Biochemist: The target is a PilT protein domain protein from Cyanobacteriota, possibly just one domain of it, and the site is a mostly helical surface edged by strands and loops. We start from a 72-residue minibinder.

Target sequence: MKLVVDTGPFIAIFSRSDSEHENCLRGYQQIISEGDELYTSFPIFCEVHKLLLQRLGDRVARNQLIALEEAVSIVPFELMDIQDAIALVSSIPQWKGTLQDASIVILTRTLNCPVWTLDYRDFSRFNDLEFWTPKIEK

Starting binder: MSEEEKRIRRLFKNFVRAQGGDPEHPQVKELIEKAVDEMMEVMDDEKARKKTYQKLIAPFILLLEKLEEEEQ

Structure prediction before any mutation:
């Protein structure tokens, strides 16, 4: 199955000190066991790089960026996607989502697949989105 | 050793360094060589290569966390 991944899970997987690290690593292992294909948008890929650079410095961030490109399909943001993203952030009252958030909504709709995000509240206004979360172990 | 095999080995060594680990640790070296072998089997198929790389990442993260805990 295809799965779109937002910024949060990527950061948590690569950052052992992140409070969501264990949950997201378990989720990643579940994705692998289920044979899922991982996708993200180019704007999210850029946001991940920015956060890794800020937290971990240029050498580590460069190596993690390479690892992400090896593991994840990064979908380019085309002109129509830019127009759709602008419409989302400017025409929906009281939604404070960024262009990066809009890119996830657009990609998820294009691929017609679930999205994995740690920011459920931000995306829950989109009734057509299906959310994926790691299974809870008992 | 082929140039592609060298590139793949460097890919995993750099990932280990990025995770704060030592690619020369005996257990890590063993895992790297296993990972290189698996990647070489699929290197000409981009989709299979991504799936194989995805599968190999978590074992490295878990090994490095275990080794760090043993140092405490």
């Amino acid at each position: 199955m295809k799965l779109v991944v937002d910024t949060g899970p990527f950061i948590a997987i690569f950052s052992r000190s992140d409070s969501e690290h264990e949950n997201c690593l378990r989720g990643y292992q579940q994705i692998i066991s289920e044979g899922d294909e991982l996708y993200t948008s180019f704007p999210i890929f850029c946001e991940v790089h920015k956060l890794l650079l800020q937290r971990l410095g240029d050498r580590v961030a460069r190596n993690q960026l390479i690892a992400l490109e090896e593991a994840v399909s990064i979908v380019p943001f085309e002109l129509m996607d830019i127009q759709d993203a602008i419409a989302l952030v400017s025409s929906i009252p009281q939604w404070k989502g960024t262009l990066q958030d809009a890119s996830i909504v657009i990609l998820t709709r294009t691929l017609n697949c679930p999205v994995w995000t740690l920011d459920y509240r931000d995306f829950s206004r989109f009734n057509d989105l299906e959310f994926w979360t790691p299974k809870i172990e008992k | 050793m082929s140039e592609e095999e060298k590139r793949i080995r460097r890919l995993f060594k750099n990932f280990v360094r990025a995770q704060g680990g030592d690619p020369e640790h005996p257990q890590v070296k063993e895992l790297i060589e296993k990972a290189v072998d698996e990647m070489m089997e699929v290197m000409d198929d981009e989709k299979a290569r991504k799936k194989t790389y995805q599968k190999l990442i978590a074992p490295f993260i878990l090994l490095l966390e275990k080794l760090e805990e043993e140092e405490q």

How do they fit together?

Structural biologist: All structures and binding outcomes here are computed, not measured. The binder's helix 1 lies along target Asn63, Gln64, Ala67 and Glu70. Its helix 3 runs from target Glu37, across Ile32, Tyr28 and Leu25, to Arg16.

Biochemist: The first round changes the binder by Lys55→Arg + Glu65→Ile + Glu68→Gln. What happens?

Structural biologist: Computed binding goes down. In helix 3, Lys55 rested on target Ile32, Glu65 hydrogen-bonded to target His21, and Glu68 formed a salt bridge with target Arg16. The variant cannot be placed confidently, but removing both acids near that arginine is a plausible cost. The start remains the incumbent, our best so far.

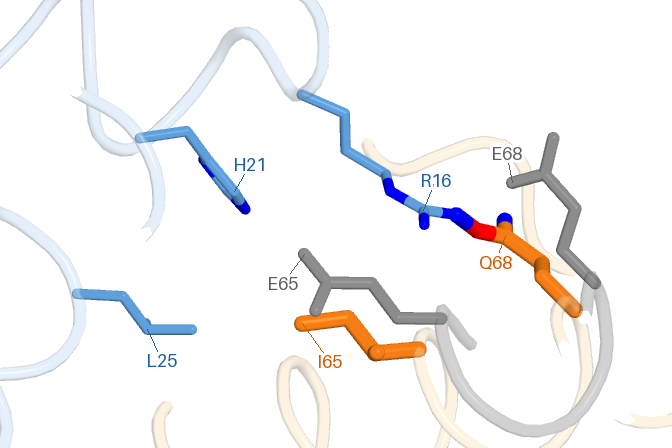
Glu65→Ile and Glu68→Gln near target Arg16, His21 and Leu25, with old side chains gray, new ones orange and target residues blue. Here and below, any dashes link polar atoms that lie close in one sampled model; the description keeps to bonds found in a majority of the models.

Biochemist: And Leu11→Arg + Gln19→Ile + Lys51→Ser?

Structural biologist: That is expected to reduce affinity, so we drop it. Leu11 lay against target Glu70, while Gln19 and Lys51 hydrogen-bonded to target Gln64 and the Gly35 backbone. Isoleucine's side chain cannot hydrogen-bond and serine may be too short, though without a reliable pose that is conjecture.

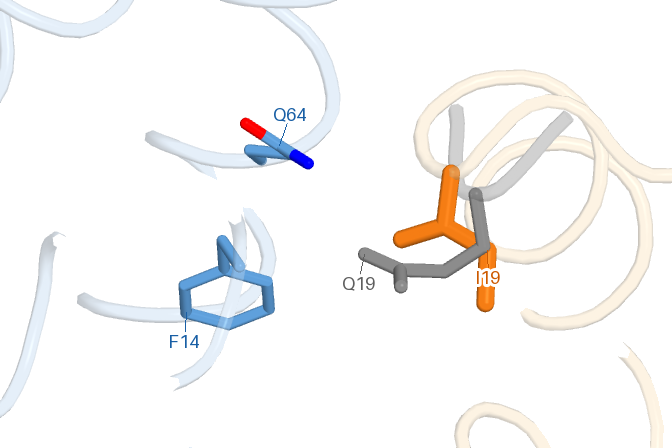
Gln19→Ile beside target Phe14 and Gln64.

Biochemist: What about Lys50→Arg + Gln54→Leu?

Structural biologist: The pair is predicted to stabilize the complex and becomes the incumbent. Arg50 keeps lysine's hydrogen bonds to the backbone of target Glu69 and Val72. Leu54 gives up glutamine's bond to the target Ala71 backbone but packs against target Tyr28, Leu38 and Ala71, a nonpolar pocket that probably suits it. Binder Lys51 also gains a salt bridge to target Glu37. Neither change can take sole credit.

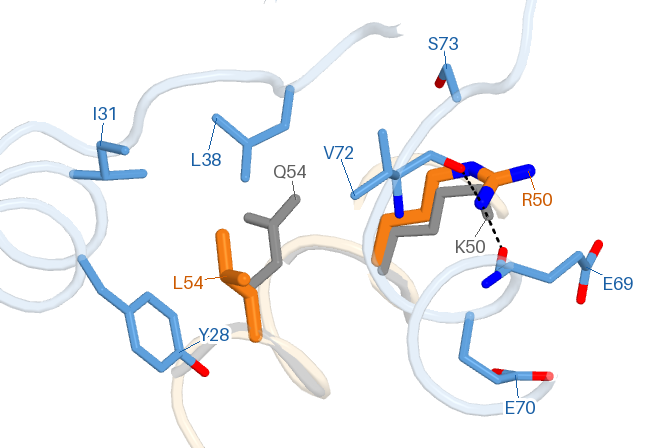
Gln54→Leu and Lys50→Arg with target Tyr28, Leu38, Glu69 and Val72.

Biochemist: Next is Gln19→Asp + Arg49→Asn + Glu65→Asp.

Structural biologist: Computed binding goes down sharply, and no dependable pose emerges. Asn49 cannot replace arginine's salt bridge with target Glu70, and the shorter aspartates may not reach target Gln64 and His21 as their predecessors did. The incumbent stays.

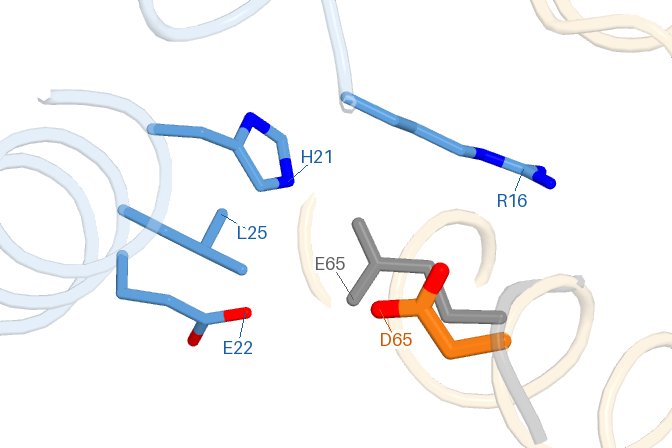
Glu65→Asp, laid onto the earlier design's pose, near target Arg16, His21 and Glu22.

Biochemist: How does Ala18→Glu + Arg49→Glu fare?

Structural biologist: It is far less likely to bind, by the model, and is discarded. Ala18 sat snugly against target Asn63 and Gln64, where glutamate may not fit, and Glu49 would turn attraction to target Glu70 into repulsion. Both are inferences, since the pose is uncertain.

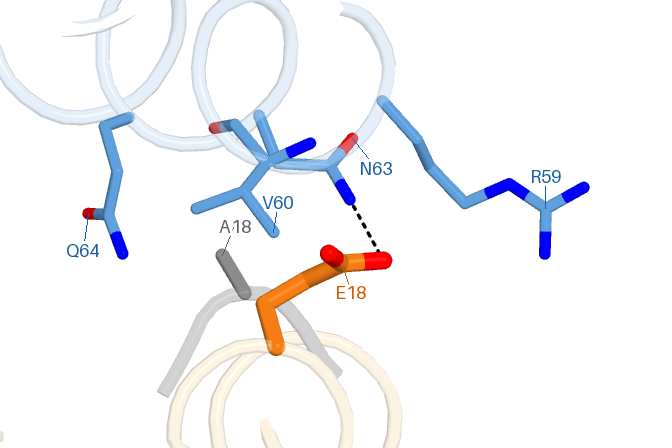
Ala18→Glu among target Val60, Asn63 and Gln64.

Biochemist: And Asn14→Gly alone?

Structural biologist: Computed binding is about the same. This helix 1 residue only grazes target Asn63 either way, so its side chain seems to add little. We keep asparagine.

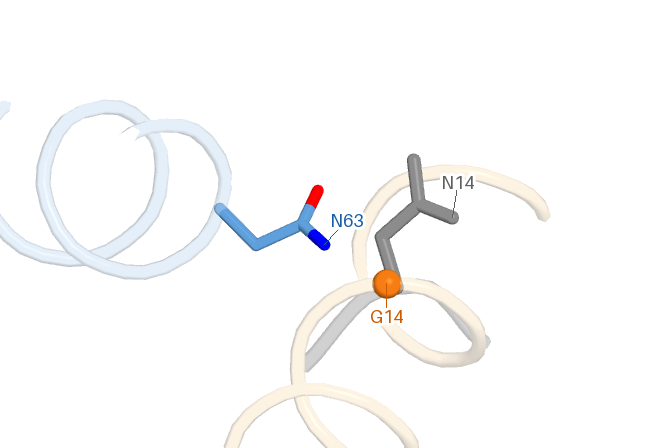
Asn14→Gly beside target Asn63.

Biochemist: What does Lys47→Arg + Tyr53→Phe + Lys55→His do?

Structural biologist: It is computed to be unfavorable, so the incumbent holds. Lys47 paired with target Glu37, Tyr53 covered target Ala67, Glu70 and Ala71, and Lys55 touched target Ile32. The changes look mild, and with no trustworthy pose the contacts leave the loss unexplained.

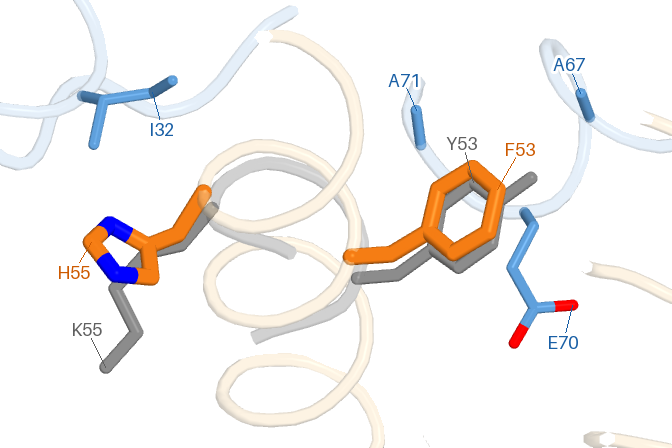
Tyr53→Phe and Lys55→His with target Ile32, Ala67, Glu70 and Ala71.

Biochemist: Then Ala58→Val?

Structural biologist: That is expected to enhance affinity greatly, giving a new incumbent. In the middle of helix 3, alanine touched target Tyr28; valine instead reaches target Gln29 and Ile32. Binder Leu54 and Ile61 also pick up target Ile32 and Ile13. The larger nonpolar side chain probably fills space that alanine left empty.

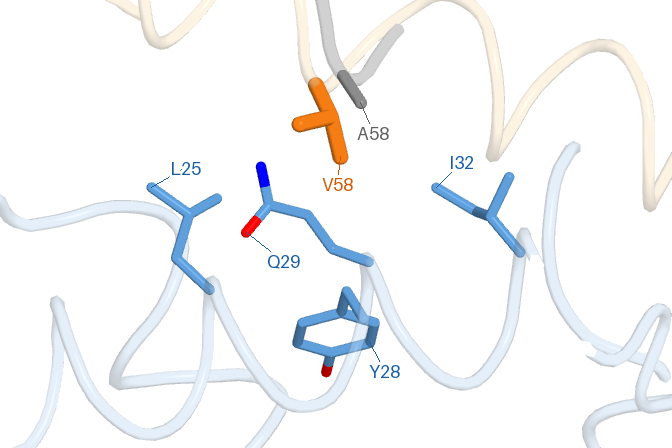
Ala58→Val among target Leu25, Tyr28, Gln29 and Ile32.

Biochemist: How about Lys51→His + Tyr53→Leu?

Structural biologist: They are predicted to destabilize the complex severely, and we leave them behind. His51 touches target Ile32 and Gly35, but lacks lysine's hydrogen bond to the Gly35 backbone and its salt bridge with target Glu37. Leu53 keeps target Glu70 and Ala71 but loses Ala67. The missing polar links may matter, though the two effects cannot be separated.

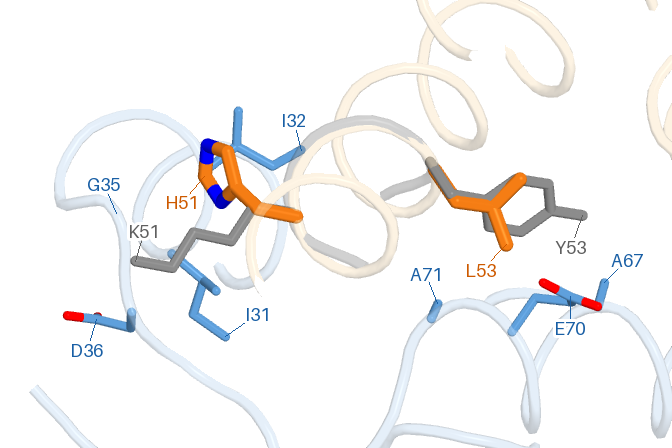
Lys51→His and Tyr53→Leu with target Ile32, Gly35, Ala67, Glu70 and Ala71.

Biochemist: And Leu11→Phe?

Structural biologist: Predicted affinity hardly moves. The ring extends this helix 1 contact from target Glu70 to Ile66 and Ala67, but binder Arg7 loses its salt bridge with that glutamate. Gain and loss may cancel, and leucine stays.

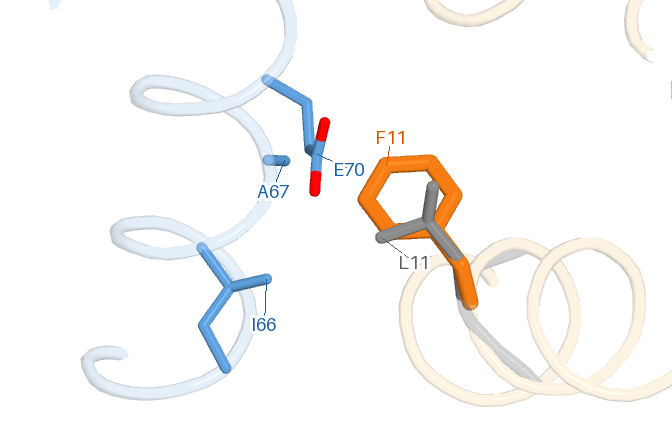
Leu11→Phe against target Ile66, Ala67 and Glu70.

Biochemist: What comes of Tyr53→Met?

Structural biologist: Computed binding goes up, and Met53 joins the incumbent. It touches target Ala67, Glu70 and Ala71 just as tyrosine did, while binder Leu11, Asn14 and Ala18 gain contact with target Ile66, Asn63 and Val60. A slender, flexible side chain may let helix 1 settle closer.

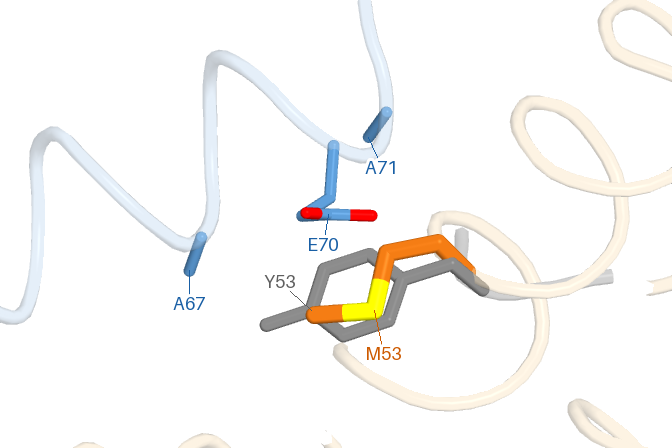
Tyr53→Met over target Ala67, Glu70 and Ala71.

Biochemist: Now Met53→Tyr + Leu54→Met.

Structural biologist: This is computed to be strongly unfavorable, so Met53 and Leu54 remain. Both replacements pack against the same target residues as before, but helix 1 loses target Ile66 and Val60. Undoing the previous round probably explains part of the drop, and methionine may fit the pocket at target Tyr28 and Leu38 less well than leucine.

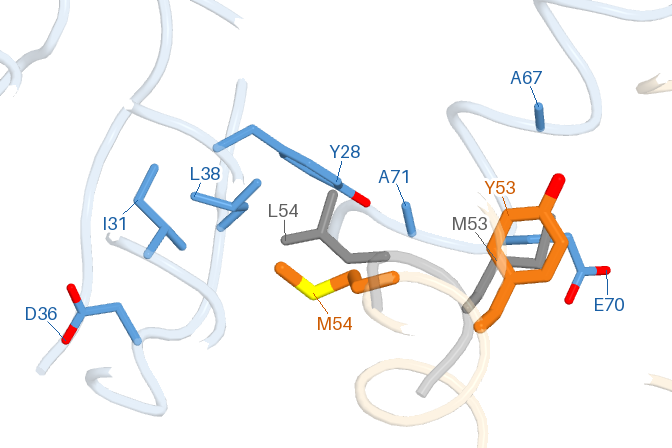
Leu54→Met and Met53→Tyr with target Tyr28, Leu38, Ala67 and Ala71.

Biochemist: What of Arg49→Gln + Arg50→Gln + Leu54→Phe?

Structural biologist: Expect a large reduction in affinity, with no convincing pose. The changes remove the positive charges facing target Glu70 and the backbone of target Glu69 and Val72, and phenylalanine could overfill leucine's pocket. Any of these might be responsible. The incumbent stands.

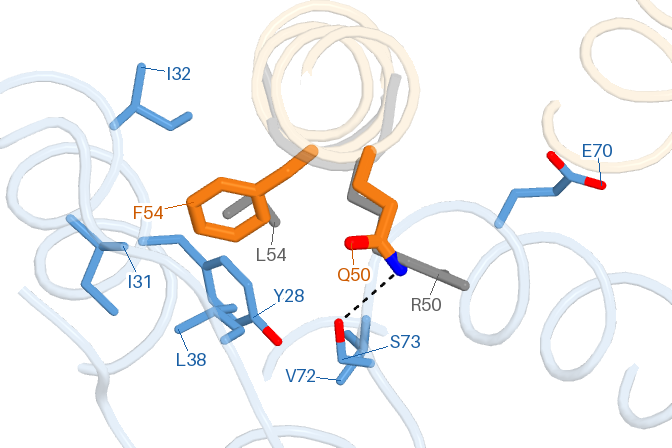
Leu54→Phe and Arg50→Gln near target Tyr28, Leu38, Glu70 and Val72.

Biochemist: And Glu68→Asp?

Structural biologist: It is about equally likely to bind, by the model. The shorter acid still forms the salt bridge with target Arg16, so length seems unimportant here. Glutamate is retained.

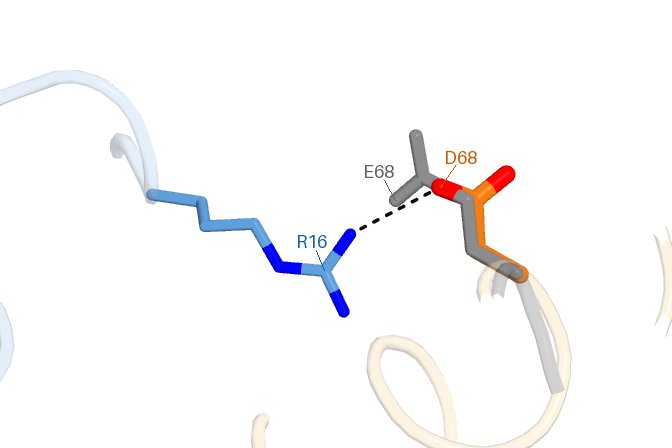
Glu68→Asp facing target Arg16.

Biochemist: How does Leu62→Asp do?

Structural biologist: It is predicted to destabilize the complex and is not kept. Leucine only brushed target Leu25 and Gln29, whereas aspartate hydrogen-bonds to that glutamine. The bond may not repay placing a charge by a nonpolar patch, or aspartate's weaker preference for helices.

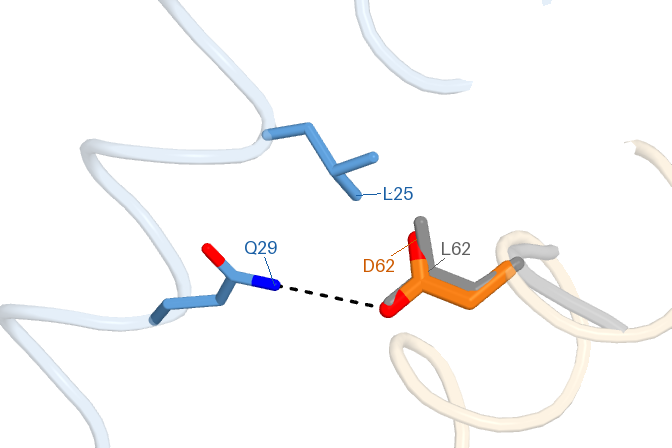
Leu62→Asp near target Leu25 and Gln29.

Biochemist: Next, Ile57→Leu + Val58→Tyr + Glu71→Ala?

Structural biologist: Together they are computed to be favorable, and all enter the incumbent. Tyr58 keeps valine's contacts with target Leu25, Gln29 and Ile32, adds target Tyr28, and hydrogen-bonds to the Leu25 backbone. Leu57 touches target Ala67 as isoleucine did, and binder position 71 has no lasting contact either way. The broad ring is the likeliest contributor, but is not tested alone.

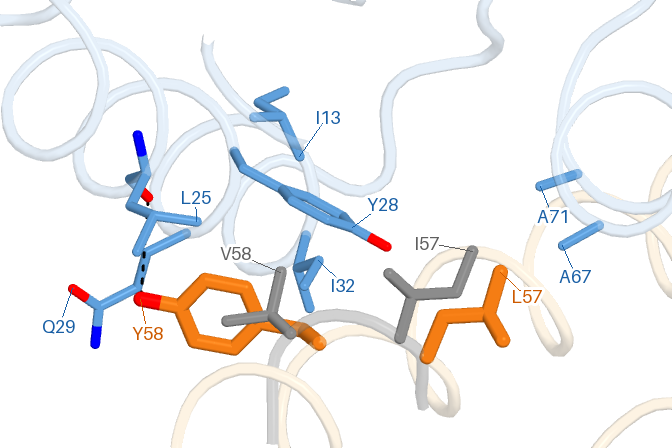
Val58→Tyr and Ile57→Leu with target Leu25, Tyr28, Gln29, Ile32 and Ala67.

Biochemist: And Glu68→Asp on this incumbent?

Structural biologist: Computed binding is again essentially unchanged. Either acid pairs with target Arg16, and we stay with glutamate.

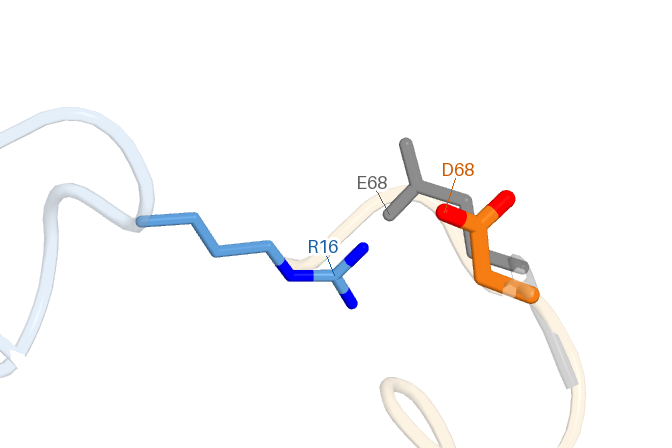
Glu68→Asp beside target Arg16.

Biochemist: What about Lys47→Ile + Pro59→Tyr?

Structural biologist: The pair is expected to enhance affinity and is carried forward. Ile47 leans on target Glu37 as lysine did by this stage, and position 59 has no persistent contact before or after. Binder Tyr58 trades its hydrogen bond to target Leu25 for a backbone bond to target Tyr28. These contacts do not really explain the gain; removing a proline may steady helix 3.

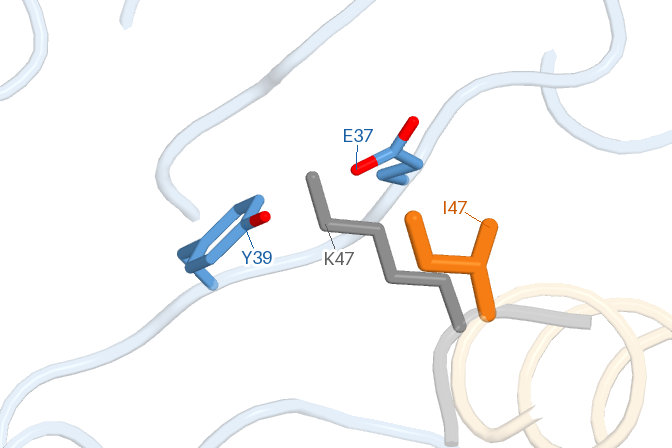
Lys47→Ile near target Glu37 and Tyr39.

Biochemist: Which design comes out best overall?

Structural biologist: That one. It carries Lys47→Ile + Lys50→Arg + Tyr53→Met + Gln54→Leu + Ile57→Leu + Ala58→Tyr + Pro59→Tyr + Glu71→Ala. By the model it is far more likely to bind than the start, and its interface is confidently predicted.

Final binder: MSEEEKRIRRLFKNFVRAQGGDPEHPQVKELIEKAVDEMMEVMDDEIARRKTMLKLLYYFILLLEKLEEEAQ

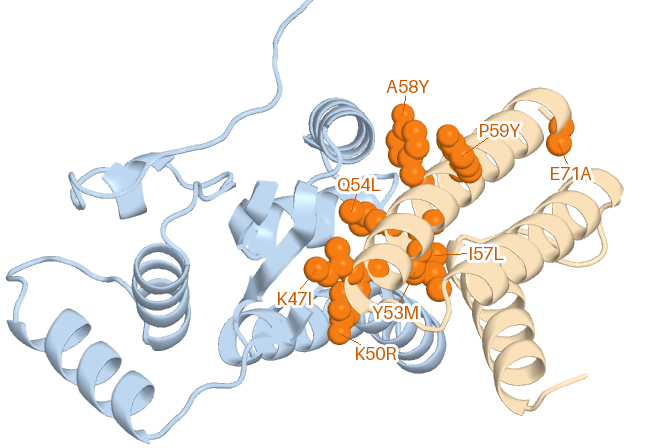
The whole final complex, target pale blue and binder pale orange, with side chains that differ from the start as orange spheres.

Biochemist: So what does this target want from a binder?

Structural biologist: The predictions favor a largely nonpolar middle on helix 3. The clearest evidence is for something larger than alanine at 58, valine or tyrosine, against target Leu25, Gln29 and Ile32, and for methionine over tyrosine at 53, against target Glu70 and Ala71. Leucine at 54 appears to suit the pocket formed by target Tyr28, Leu38 and Ala71.

Around that, they favor keeping polar anchors, although the evidence comes mostly from combined changes: Arg49 for target Glu70, Arg50 and Lys51 for the target backbone, Gln19 for target Gln64, Glu65 for target His21, and either acid at 68 for target Arg16. Positions 11 and 14 tolerate the replacements tried singly.

They argue against aspartate at 62 and, less certainly, against removing those anchors, an acid at 18, methionine or phenylalanine at 54, and proline within helix 3.